# Reshaping an antibody Fv against a Desulfobacter LSM domain

The surface this antibody covers is a patch of β-strands and adjoining loops on an LSM domain-containing protein from Desulfobacter. It mixes hydrophobic side chains with polar and charged ones.

Target sequence: MTESKNIKNRIVRIKLTDGTQINGRINIFGYNRLSDLIMDRSNDFLVITEAILYKTDMENTVKHETIFLGKRYIVWAAPESGQK

Starting Fv: VH: DVQLQESGPSLVKPSQTLSLTCSVTGDGAGKLTISWIRKFPGNRLEYMGYVKKDGTTFYNPSLKSRISITRDTSKNQYYLDLNSVTTEDTATYYCANRYGKYWGQGTLVTVSA VL: DIVLTQSPATLSVTPGNSVSLSCRASQSISLLLHWYQQKSHESPRLLIKFAFDRNSGIPSRFSGSGSGTDFTLSINSVETEDFGMYFCQQLDKLPFTFGGGTKLEIK

Backbone model:
Amino acid sequence: MTESKNIKNRIVRIKLTDGTQINGRINIFGYNRLSDLIMDRSNDFLVITEAILYKTDMENTVKHETIFLGKRYIVWAAPESGQK
Amino acid sequence: DVQLQESGPSLVKPSQTLSLTCSVTGDGAGKLTISWIRKFPGNRLEYMGYVKKDGTTFYNPSLKSRISITRDTSKNQYYLDLNSVTTEDTATYYCANRYGKYWGQGTLVTVSA
Amino acid sequence: DIVLTQSPATLSVTPGNSVSLSCRASQSISLLLHWYQQKSHESPRLLIKFAFDRNSGIPSRFSGSGSGTDFTLSINSVETEDFGMYFCQQLDKLPFTFGGGTKLEIK
């Protein structure tokens, strides 16, 4: 069985309430832009792939192939420059 | 703010041990993982290894039998020893934190008879 | 070891023009790539963290993009202070290897 991929990837930066920054990839398929996905109240989580979590000094940087992030912990989020 | 500074001899004879010190000062200095990196003539950079706060080390396999990286936690000093040097070890040696935010000024070490 | 291939080896540019520098990895490193600038007689200066995050104090004319195996450093409107060497470094697997560098020089 062959299905078309439903992929509309965004490279994103996310700042959390505890000061952690996340760099990673989010599939926003079904939405026009990243903000529409984030503001969708029917889903409390973001799925972030190839995630890099770090703080200012980077000394305790960790990487995860996939994380599920509770939206309520986000201070701000931004797509990579030139993405919508 | 963190400052790193390399010190040690600028000239070492073949077969001797190259010994360098990285002095780390400033707020947060005691929390860093310190890496040693060298730049050969011709602009090739080589990652040599690191030592973590807890004493855990990594050594590049290309140097494993010759390299030792240690630290003195009371002085915030980090040491590179490279044994049995040859002229191919002539390079500028840097200390840096693990992810390259802070770098020392570099010290040129020439290995020559 | 992960090999990083930077191209071109030398890039000649007139100030005011824009350039792109390439770094390709021998296997996927996800977003785990840093870009450095190194001018003559200076230490490397961290420009871009984790593929696209500008380090503090880095002018907005510098930007990074890419993921996986293909990465680009872009410099919009090159200034005379930008000439020098540019290196990429992967941070996925030890040893954290560097690319061979691109020399940015005045045309």
């Amino acid at each position: 069985m062959t299905e078309s991929k439903n992929i509309k990837n965004r490279i994103v930066r996310i700042k959390l309430t505890d000061g952690t920054q996340i760099n990673g990839r989010i599939n926003i398929f079904g939405y026009n832009r990243l903000s529409d996905l984030i503001m969708d109240r029917s889903n409390d989580f973001l799925v972030i792939t190839e995630a890099i979590l770090y703080k200012t000094d980077m000394e305790n940087t960790v990487k995860h192939e996939t994380i599920f992030l509770g939206k309520r912990y986000i201070v701000w989020a931004a797509p990579e420059s030139g993405q919508k | 703010d963190v400052q790193l500074q390399e010190s040690g001899p600028s000239l070492v004879k073949p077969s001797q041990t190259l010994s360098l010190t990285c002095s780390v000062t400033g707020d947060g200095a005691g929390k860093l993982t310190i890496s040693w990196i060298r730049k050969f003539p011709g602009n090739r950079l080589e990652y040599m290894g690191y030592v973590k706060k807890d004493g855990t080390t990594f050594y590049n396999p290309s140097l494993k039998s010759r390299i030792s990286i240690t630290r003195d936690t009371s002085k915030n000093q980090y040491y590179l020893d490279l044994n049995s040097v040859t002229t191919e070890d002539t390079a500028t040696y840097y200390c840096a934190n693990r992810y390259g935010k802070y770098w020392g000024q570099g010290t040129l070490v020439t290995v020559s008879a | 070891d992960i090999v990083l291939t930077q191209s071109p080896a030398t890039l000649s540019v007139t100030p005011g023009n824009s350039v792109s520098l390439s770094c390709r990895a021998s296997q996927s490193i996800s977003l785990l790539l840093h870009w450095y600038q190194q001018k003559s007689h200076e230490s490397p200066r961290l420009l871009i963290k984790f593929a696209f995050d500008r380090n503090s104090g880095i002018p907005s004319r510098f930007s990074g993009s890419g993921s996986g195996t293909d990465f680009t450093l872009s410099i919009n409107s090159v200034e005379t202070e930008d000439f020098g060497m540019y290196f990429c470094q992967q941070l996925d697997k030890l040893p954290f290897t560097f690319g061979g560098g691109t020399k940015l020089e005045i045309k």

Binder residues are marked HC (heavy chain) or LC (light chain), and unmarked residues are the target's. Numbering runs sequentially along each chain, not by an antibody scheme. Every structure and outcome here is a computed view of the interface, not a laboratory result.

At the outset, the light chain lies across the strands, from Ile11 and Arg13 to Tyr54 and Lys63, while the heavy chain meets the loop from Thr56 to Thr61. Each trial modifies the best design so far, the incumbent, and is compared with it.

## Trial 1

Once HC tyrosine 99 to arginine and LC phenylalanine 50 to asparagine are combined, binding is expected to fall sharply. HC Tyr99, in CDR-H3, rests on Met58 and Thr61, and LC Phe50, in CDR-L2, covers both of these plus Ile52 and Tyr54. The variant cannot be placed reliably, probably because polar side chains replace the rings covering this largely hydrophobic patch.

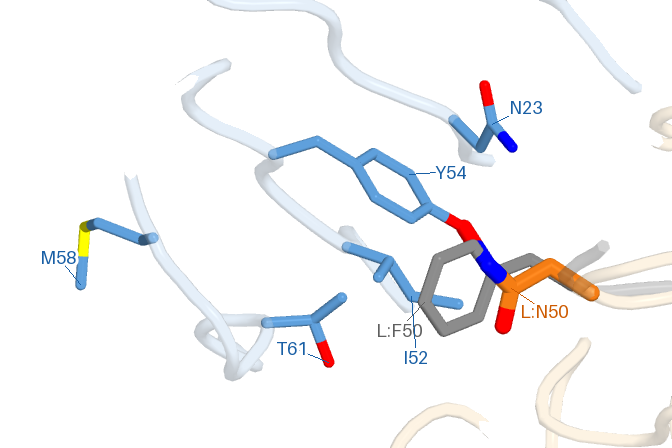
LC phenylalanine 50 to asparagine near Ile52, Tyr54 and Met58, with the old side chain gray, the new one orange and target residues blue. Throughout, dashed lines are the polar contacts of just the one model drawn; some don't hold up in repeat predictions, and the text doesn't count them.

## Trial 2

What LC serine 30 to tyrosine and LC lysine 49 to leucine do is reduce predicted binding. LC Tyr30, in CDR-L1, still touches Glu50, and framework LC Leu49 still touches Met58. LC His34, however, loses its contact with Met58, so packing around the methionine may suffer. Neither swap can be singled out.

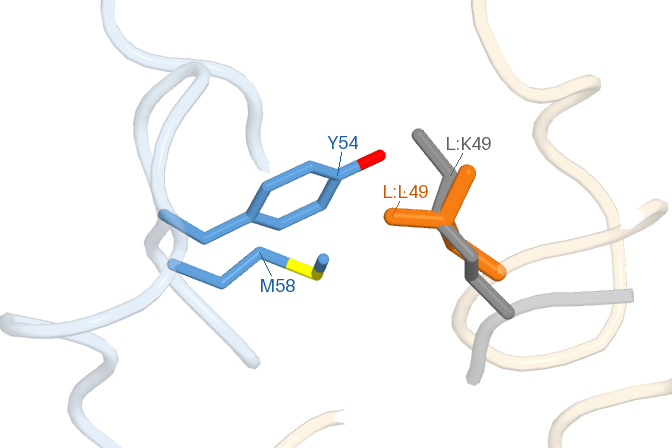
LC lysine 49 to leucine beside Tyr54 and Met58.

## Trial 3

Should HC arginine 98 to asparagine, LC aspartate 53 to asparagine and LC aspartate 92 to tyrosine be made, predicted recognition deteriorates badly. HC Arg98 only grazes Glu59, but LC Asp53 forms a salt bridge with Arg13 and hydrogen-bonds to Gln21, Asn23 and Tyr54, while LC Asp92 pairs with Lys63. No dependable complex emerges, plausibly because both acids lose their charge.

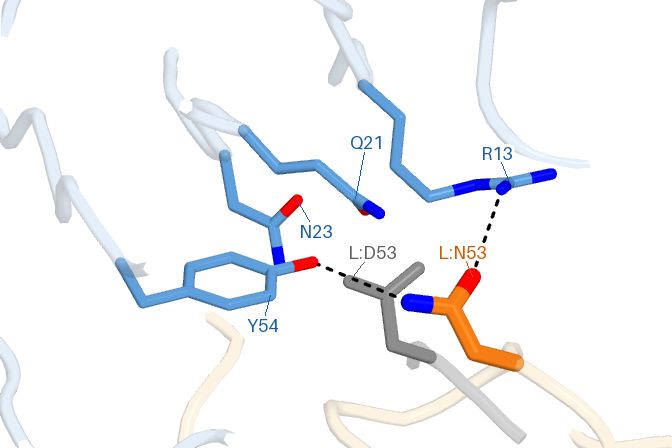
LC aspartate 53 to asparagine among Arg13, Gln21, Asn23 and Tyr54.

## Trial 4

With HC tyrosine 99 to glutamine alone, binding is expected to drop steeply. The ring that lay against Met58 and Thr61 is gone, and the binder's placement becomes uncertain. A flexible amide seems a poor substitute for a broad aromatic face.

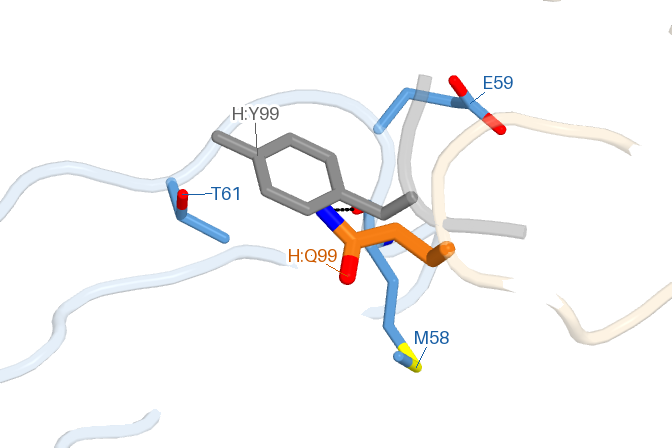
HC tyrosine 99 to glutamine beside Met58, Glu59 and Thr61.

## Trial 5

HC lysine 101 to tryptophan, LC leucine 31 to serine and LC leucine 32 to isoleucine together weaken predicted binding severely. HC Lys101 reaches the Thr56 backbone and Met58, LC Leu31 covers Ile11, Asn23 and Gly24, and LC Leu32 meets Ile52 and Lys63. Lost hydrophobic cover or added bulk could be responsible, but there is no trustworthy structure to distinguish them.

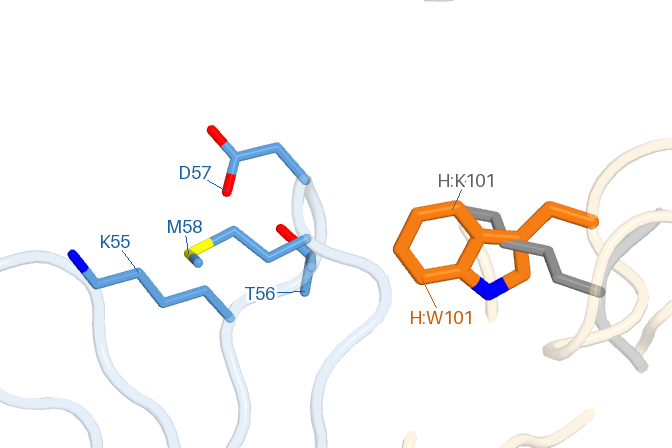
HC lysine 101 to tryptophan near Thr56, Asp57 and Met58.

## Trial 6

Should HC lysine 101 to leucine be made, recognition is predicted to improve. This CDR-H3 position gives up its hydrogen bond to the Thr56 backbone and its contact with Met58, and settles against Asp57. The contacts do not explain the gain, though leucine may be easier to bury than a charged amine. This variant becomes the incumbent.

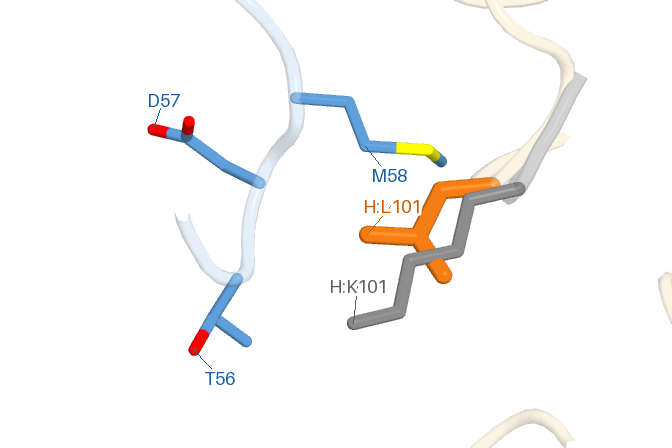
HC lysine 101 to leucine beside Thr56, Asp57 and Met58.

## Trial 7

Once HC leucine 32 to phenylalanine and LC phenylalanine 52 to tyrosine are in place, binding is expected to increase. HC Phe32, in CDR-H1, keeps the contact with Glu59. LC Tyr52, in CDR-L2, stays on Ile11, Arg13 and Glu80, leaves Asn23 and gains a hydrogen bond to Glu80. Hydrogen bonds from LC Asp53 to Gln21 and from the LC Gly66 backbone to Glu80 disappear. Either swap could supply the gain, and both carry forward.

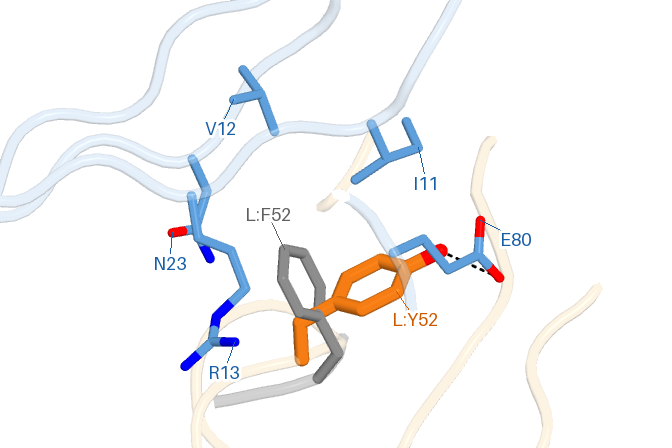
LC phenylalanine 52 to tyrosine near Ile11, Arg13, Asn23 and Glu80.

## Trial 8

What HC tyrosine 99 to tryptophan does is lower predicted binding. The indole keeps Met58 and Thr61, reaches Glu59 and hydrogen-bonds to the Met58 backbone. These richer contacts do not account for the decline, and the incumbent keeps its tyrosine.

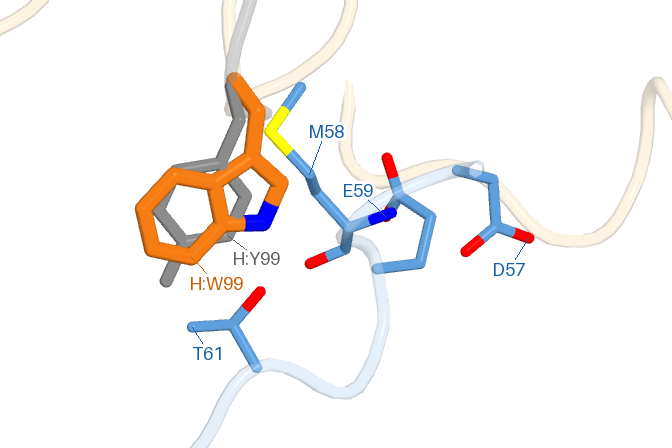
HC tyrosine 99 to tryptophan against Met58, Glu59 and Thr61.

## Trial 9

Should LC phenylalanine 50 to aspartate and LC tyrosine 52 to serine be made, predicted recognition deteriorates sharply. CDR-L2 loses one ring over Ile52, Tyr54, Met58 and Thr61 and another over Ile11, Arg13 and Glu80, and no convincing binding mode remains. Small polar groups probably cover this surface poorly.

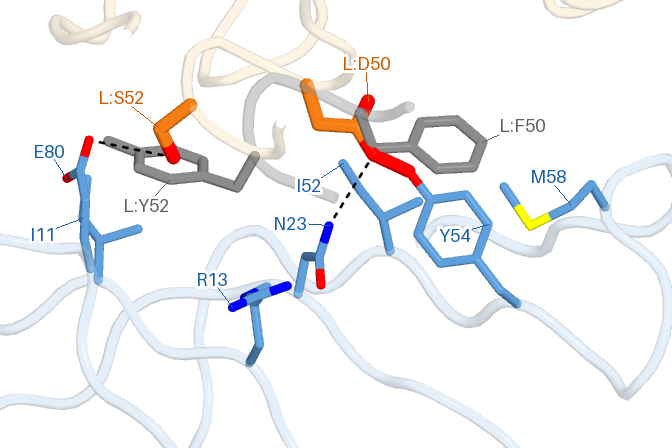
LC phenylalanine 50 to aspartate and LC tyrosine 52 to serine near Ile11, Arg13, Tyr54 and Met58.

## Trial 10

With HC alanine 29 to serine, HC tyrosine 99 to tryptophan and LC tyrosine 52 to leucine, binding is expected to rise. HC position 29 has no lasting target contact before or after, and HC Trp99 repeats its contacts from trial 8. LC Leu52 trades Glu80 for Asn23 while keeping Ile11 and Arg13. LC Ser67 now touches Ile11, while backbone hydrogen bonds from HC Thr33 to Glu59 and LC Asp92 to Lys63 lapse.

Since tryptophan alone was unfavorable, its companions apparently matter. All three swaps enter the new incumbent.

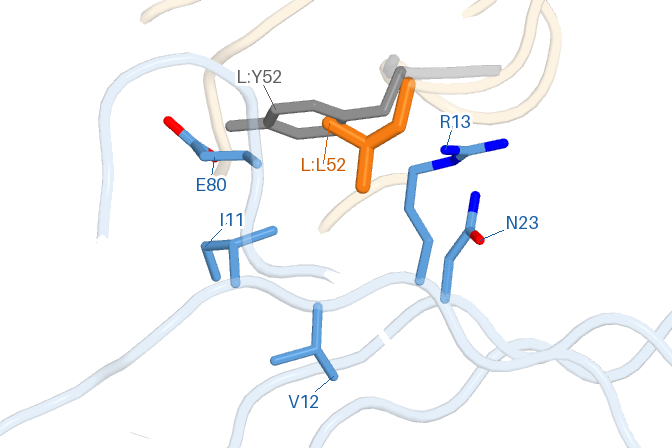
LC tyrosine 52 to leucine near Ile11, Arg13, Asn23 and Glu80.

## Trial 11

HC threonine 33 to glycine and LC aspartate 92 to glycine reduce predicted binding. These positions only brush Glu59 and Lys63, respectively, before and after. HC Arg98 gains a salt bridge to Glu59, but HC Lys31 loses its bridge to Asp57 and HC Asn97 its hydrogen bond to Glu59. The glycines may loosen loops that position other side chains.

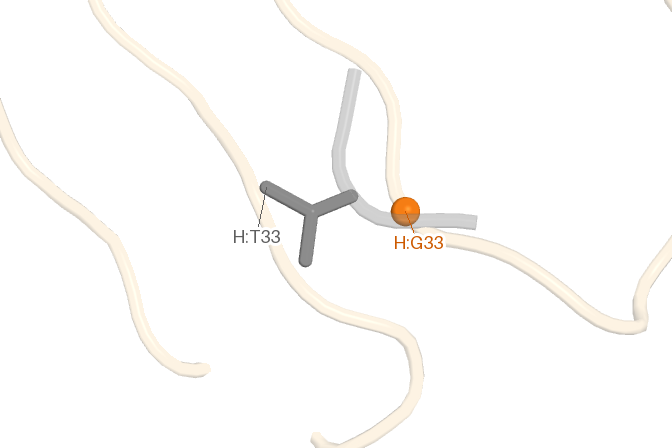
HC threonine 33 to glycine, with no target residue close enough to draw.

## Trial 12

Should HC leucine 101 to histidine, LC lysine 49 to arginine and LC phenylalanine 50 to threonine be made, predicted recognition suffers greatly. HC His101 adds Asp57 to its Met58 contact, and LC Arg49 exchanges Tyr54 for a hydrogen bond to the Thr56 backbone. LC Thr50 hydrogen-bonds to Asn23 and Tyr54 but abandons Ile52, Met58 and Thr61. The new polar contacts likely cannot repay that lost packing, though the swaps are not separated.

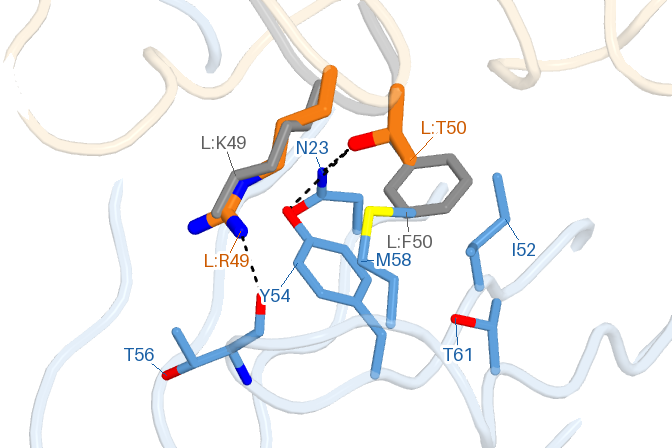
LC phenylalanine 50 to threonine and LC lysine 49 to arginine near Asn23, Tyr54, Thr56 and Met58.

## Trial 13

Once HC phenylalanine 32 to leucine, LC leucine 31 to lysine and LC aspartate 92 to methionine are combined, binding is expected to decrease greatly. The outgoing residues lie on Glu59, over Ile11, Asn23 and Gly24, and loosely by Lys63, respectively. The variant's position is unresolved. Losing leucine beside hydrophobic Ile11 is a plausible cause, as in trial 5.

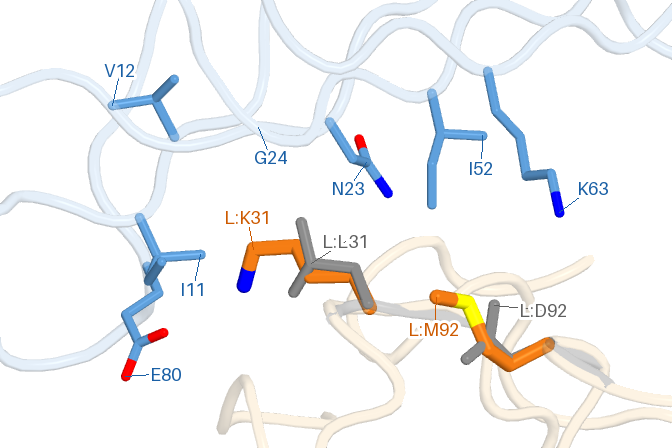
LC leucine 31 to lysine and LC aspartate 92 to methionine, laid onto the earlier design's pose near Ile11, Asn23 and Lys63.

## Trial 14

What LC aspartate 53 to glutamate and LC aspartate 92 to tyrosine do is cut predicted binding heavily. LC Glu53 keeps the Arg13 salt bridge and hydrogen-bonds to Gln21, but no longer to Asn23 or Tyr54. LC position 92 stays marginal. LC Ser30, LC His34 and LC Lys49 also lose contacts with Glu50, Met58 and Tyr54, respectively. The longer acid may misfit, although the tyrosine could contribute.

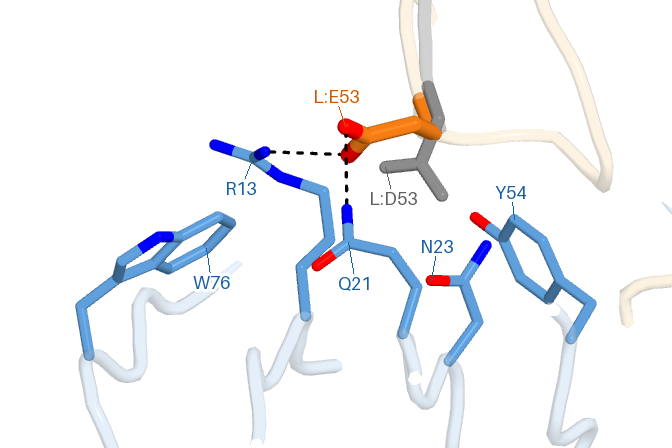
LC aspartate 53 to glutamate among Arg13, Gln21, Asn23 and Tyr54.

## Trial 15

Should HC glycine 30 to lysine be made, recognition is predicted to continue essentially unaltered. Neither residue at this CDR-H1 position engages the target consistently, so the charge apparently finds no partner. The incumbent stays.

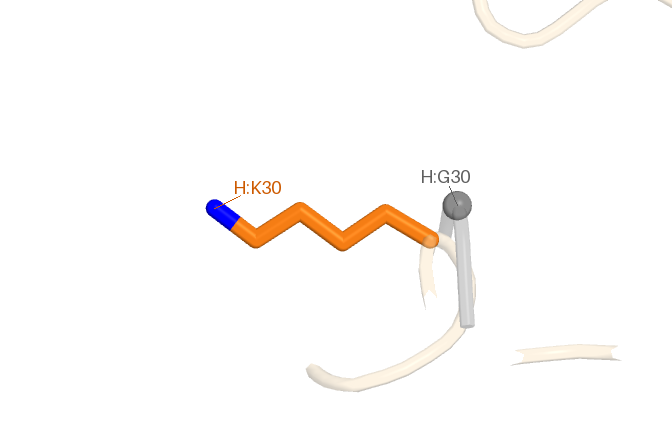
HC glycine 30 to lysine, with no target residue within drawing range.

## Trial 16

With HC phenylalanine 58 to tyrosine and LC leucine 94 to asparagine, binding is expected to stay about level. These CDR-H2 and CDR-L3 positions make no persistent target contact in either form, which probably explains their indifference to added polarity. Neither swap is kept.

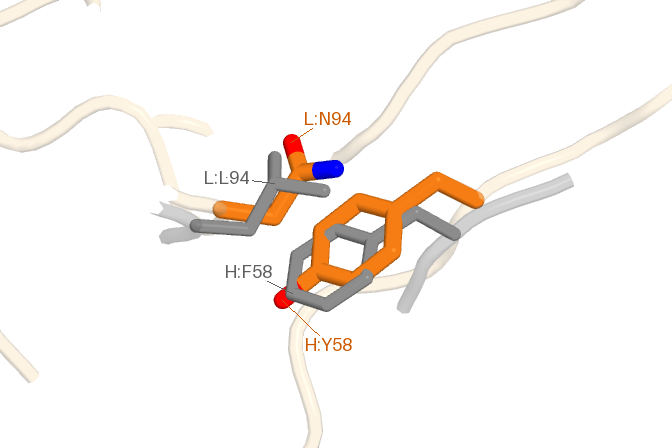
HC phenylalanine 58 to tyrosine and LC leucine 94 to asparagine, with no target residue near enough to show.

## Trial 17

LC leucine 94 to asparagine alone leaves predicted binding much as it was. The position remains disengaged, although LC Asp53 gains packing against Arg13. This suggests that trial 16 hid no large opposing effects. The incumbent is retained.

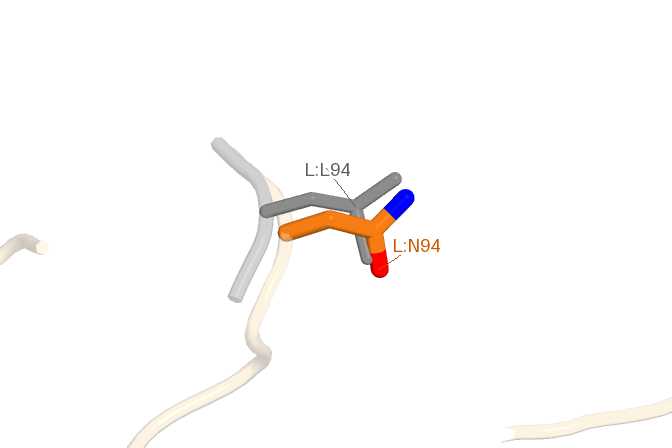
LC leucine 94 to asparagine, with no target residue close enough to appear.

## Trial 18

Should LC leucine 52 to tyrosine be made, predicted recognition deteriorates sharply. The tyrosine keeps Ile11 and reaches Glu80 but lets go of Arg13 and Asn23, and LC Lys49 loses Tyr54. This isolated reversal supports a real contribution from leucine in trial 10. Tyrosine was part of the gain in trial 7, however, so the preference may depend on the surrounding design.

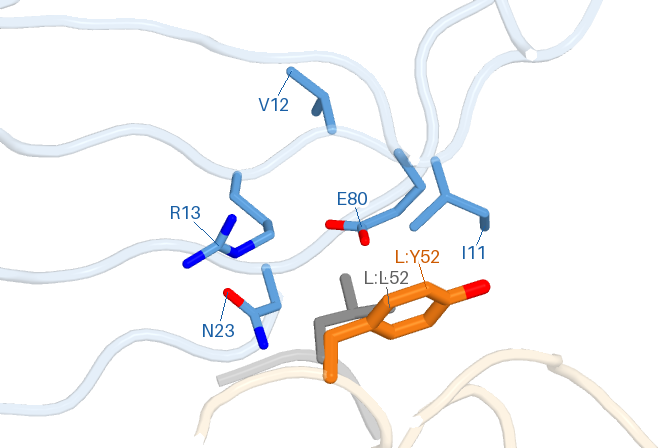
LC leucine 52 to tyrosine near Ile11, Arg13, Asn23 and Glu80.

## The best design

The trial 10 design is the best overall, with a confidently modelled interface and far stronger predicted binding than the start. It carries HC alanine 29 to serine, HC leucine 32 to phenylalanine, HC tyrosine 99 to tryptophan, HC lysine 101 to leucine and LC phenylalanine 52 to leucine.

Final Fv: VH: DVQLQESGPSLVKPSQTLSLTCSVTGDGSGKFTISWIRKFPGNRLEYMGYVKKDGTTFYNPSLKSRISITRDTSKNQYYLDLNSVTTEDTATYYCANRWGLYWGQGTLVTVSA VL: DIVLTQSPATLSVTPGNSVSLSCRASQSISLLLHWYQQKSHESPRLLIKFALDRNSGIPSRFSGSGSGTDFTLSINSVETEDFGMYFCQQLDKLPFTFGGGTKLEIK

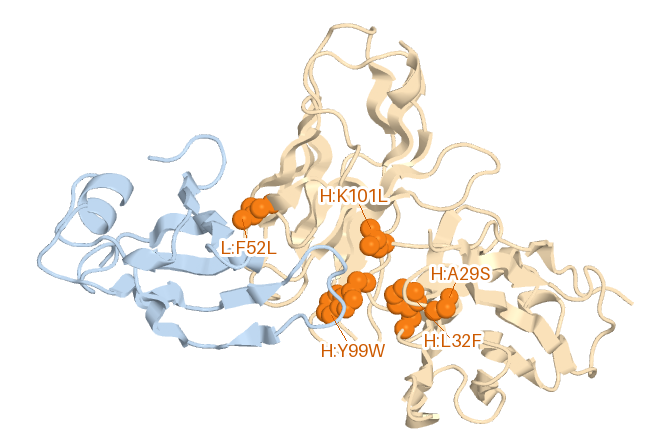
The whole final complex, with the target pale blue, the binder pale orange and side chains that differ from the start as orange spheres.

## What this target wants

The predictions favor hydrophobic cover around Met58: phenylalanine at LC 50, which also spans Ile52, Tyr54 and Thr61, leucine at HC 101, and an aromatic ring at HC 99. Tryptophan serves there in the best design but is not an improvement by itself.

Over Ile11 and Asn23, they favor leucines at LC 31 and LC 52, with a short acid at LC 53 linking Arg13, Asn23 and Tyr54. On the acidic loop, the best design sets HC Lys31 against Asp57, and HC Phe32 and HC Asn97 against Glu59. The evidence for LC 31, LC 50 and LC 53 comes only from combined swaps.

The predictions argue against polar replacements for the central rings and LC Leu31, neutralizing or lengthening LC Asp53, pairing glycines at HC 33 and LC 92, and restoring tyrosine at LC 52 in the final setting. The swaps tried outside the contact surface at HC 30, HC 58 and LC 94 offer no predicted gain.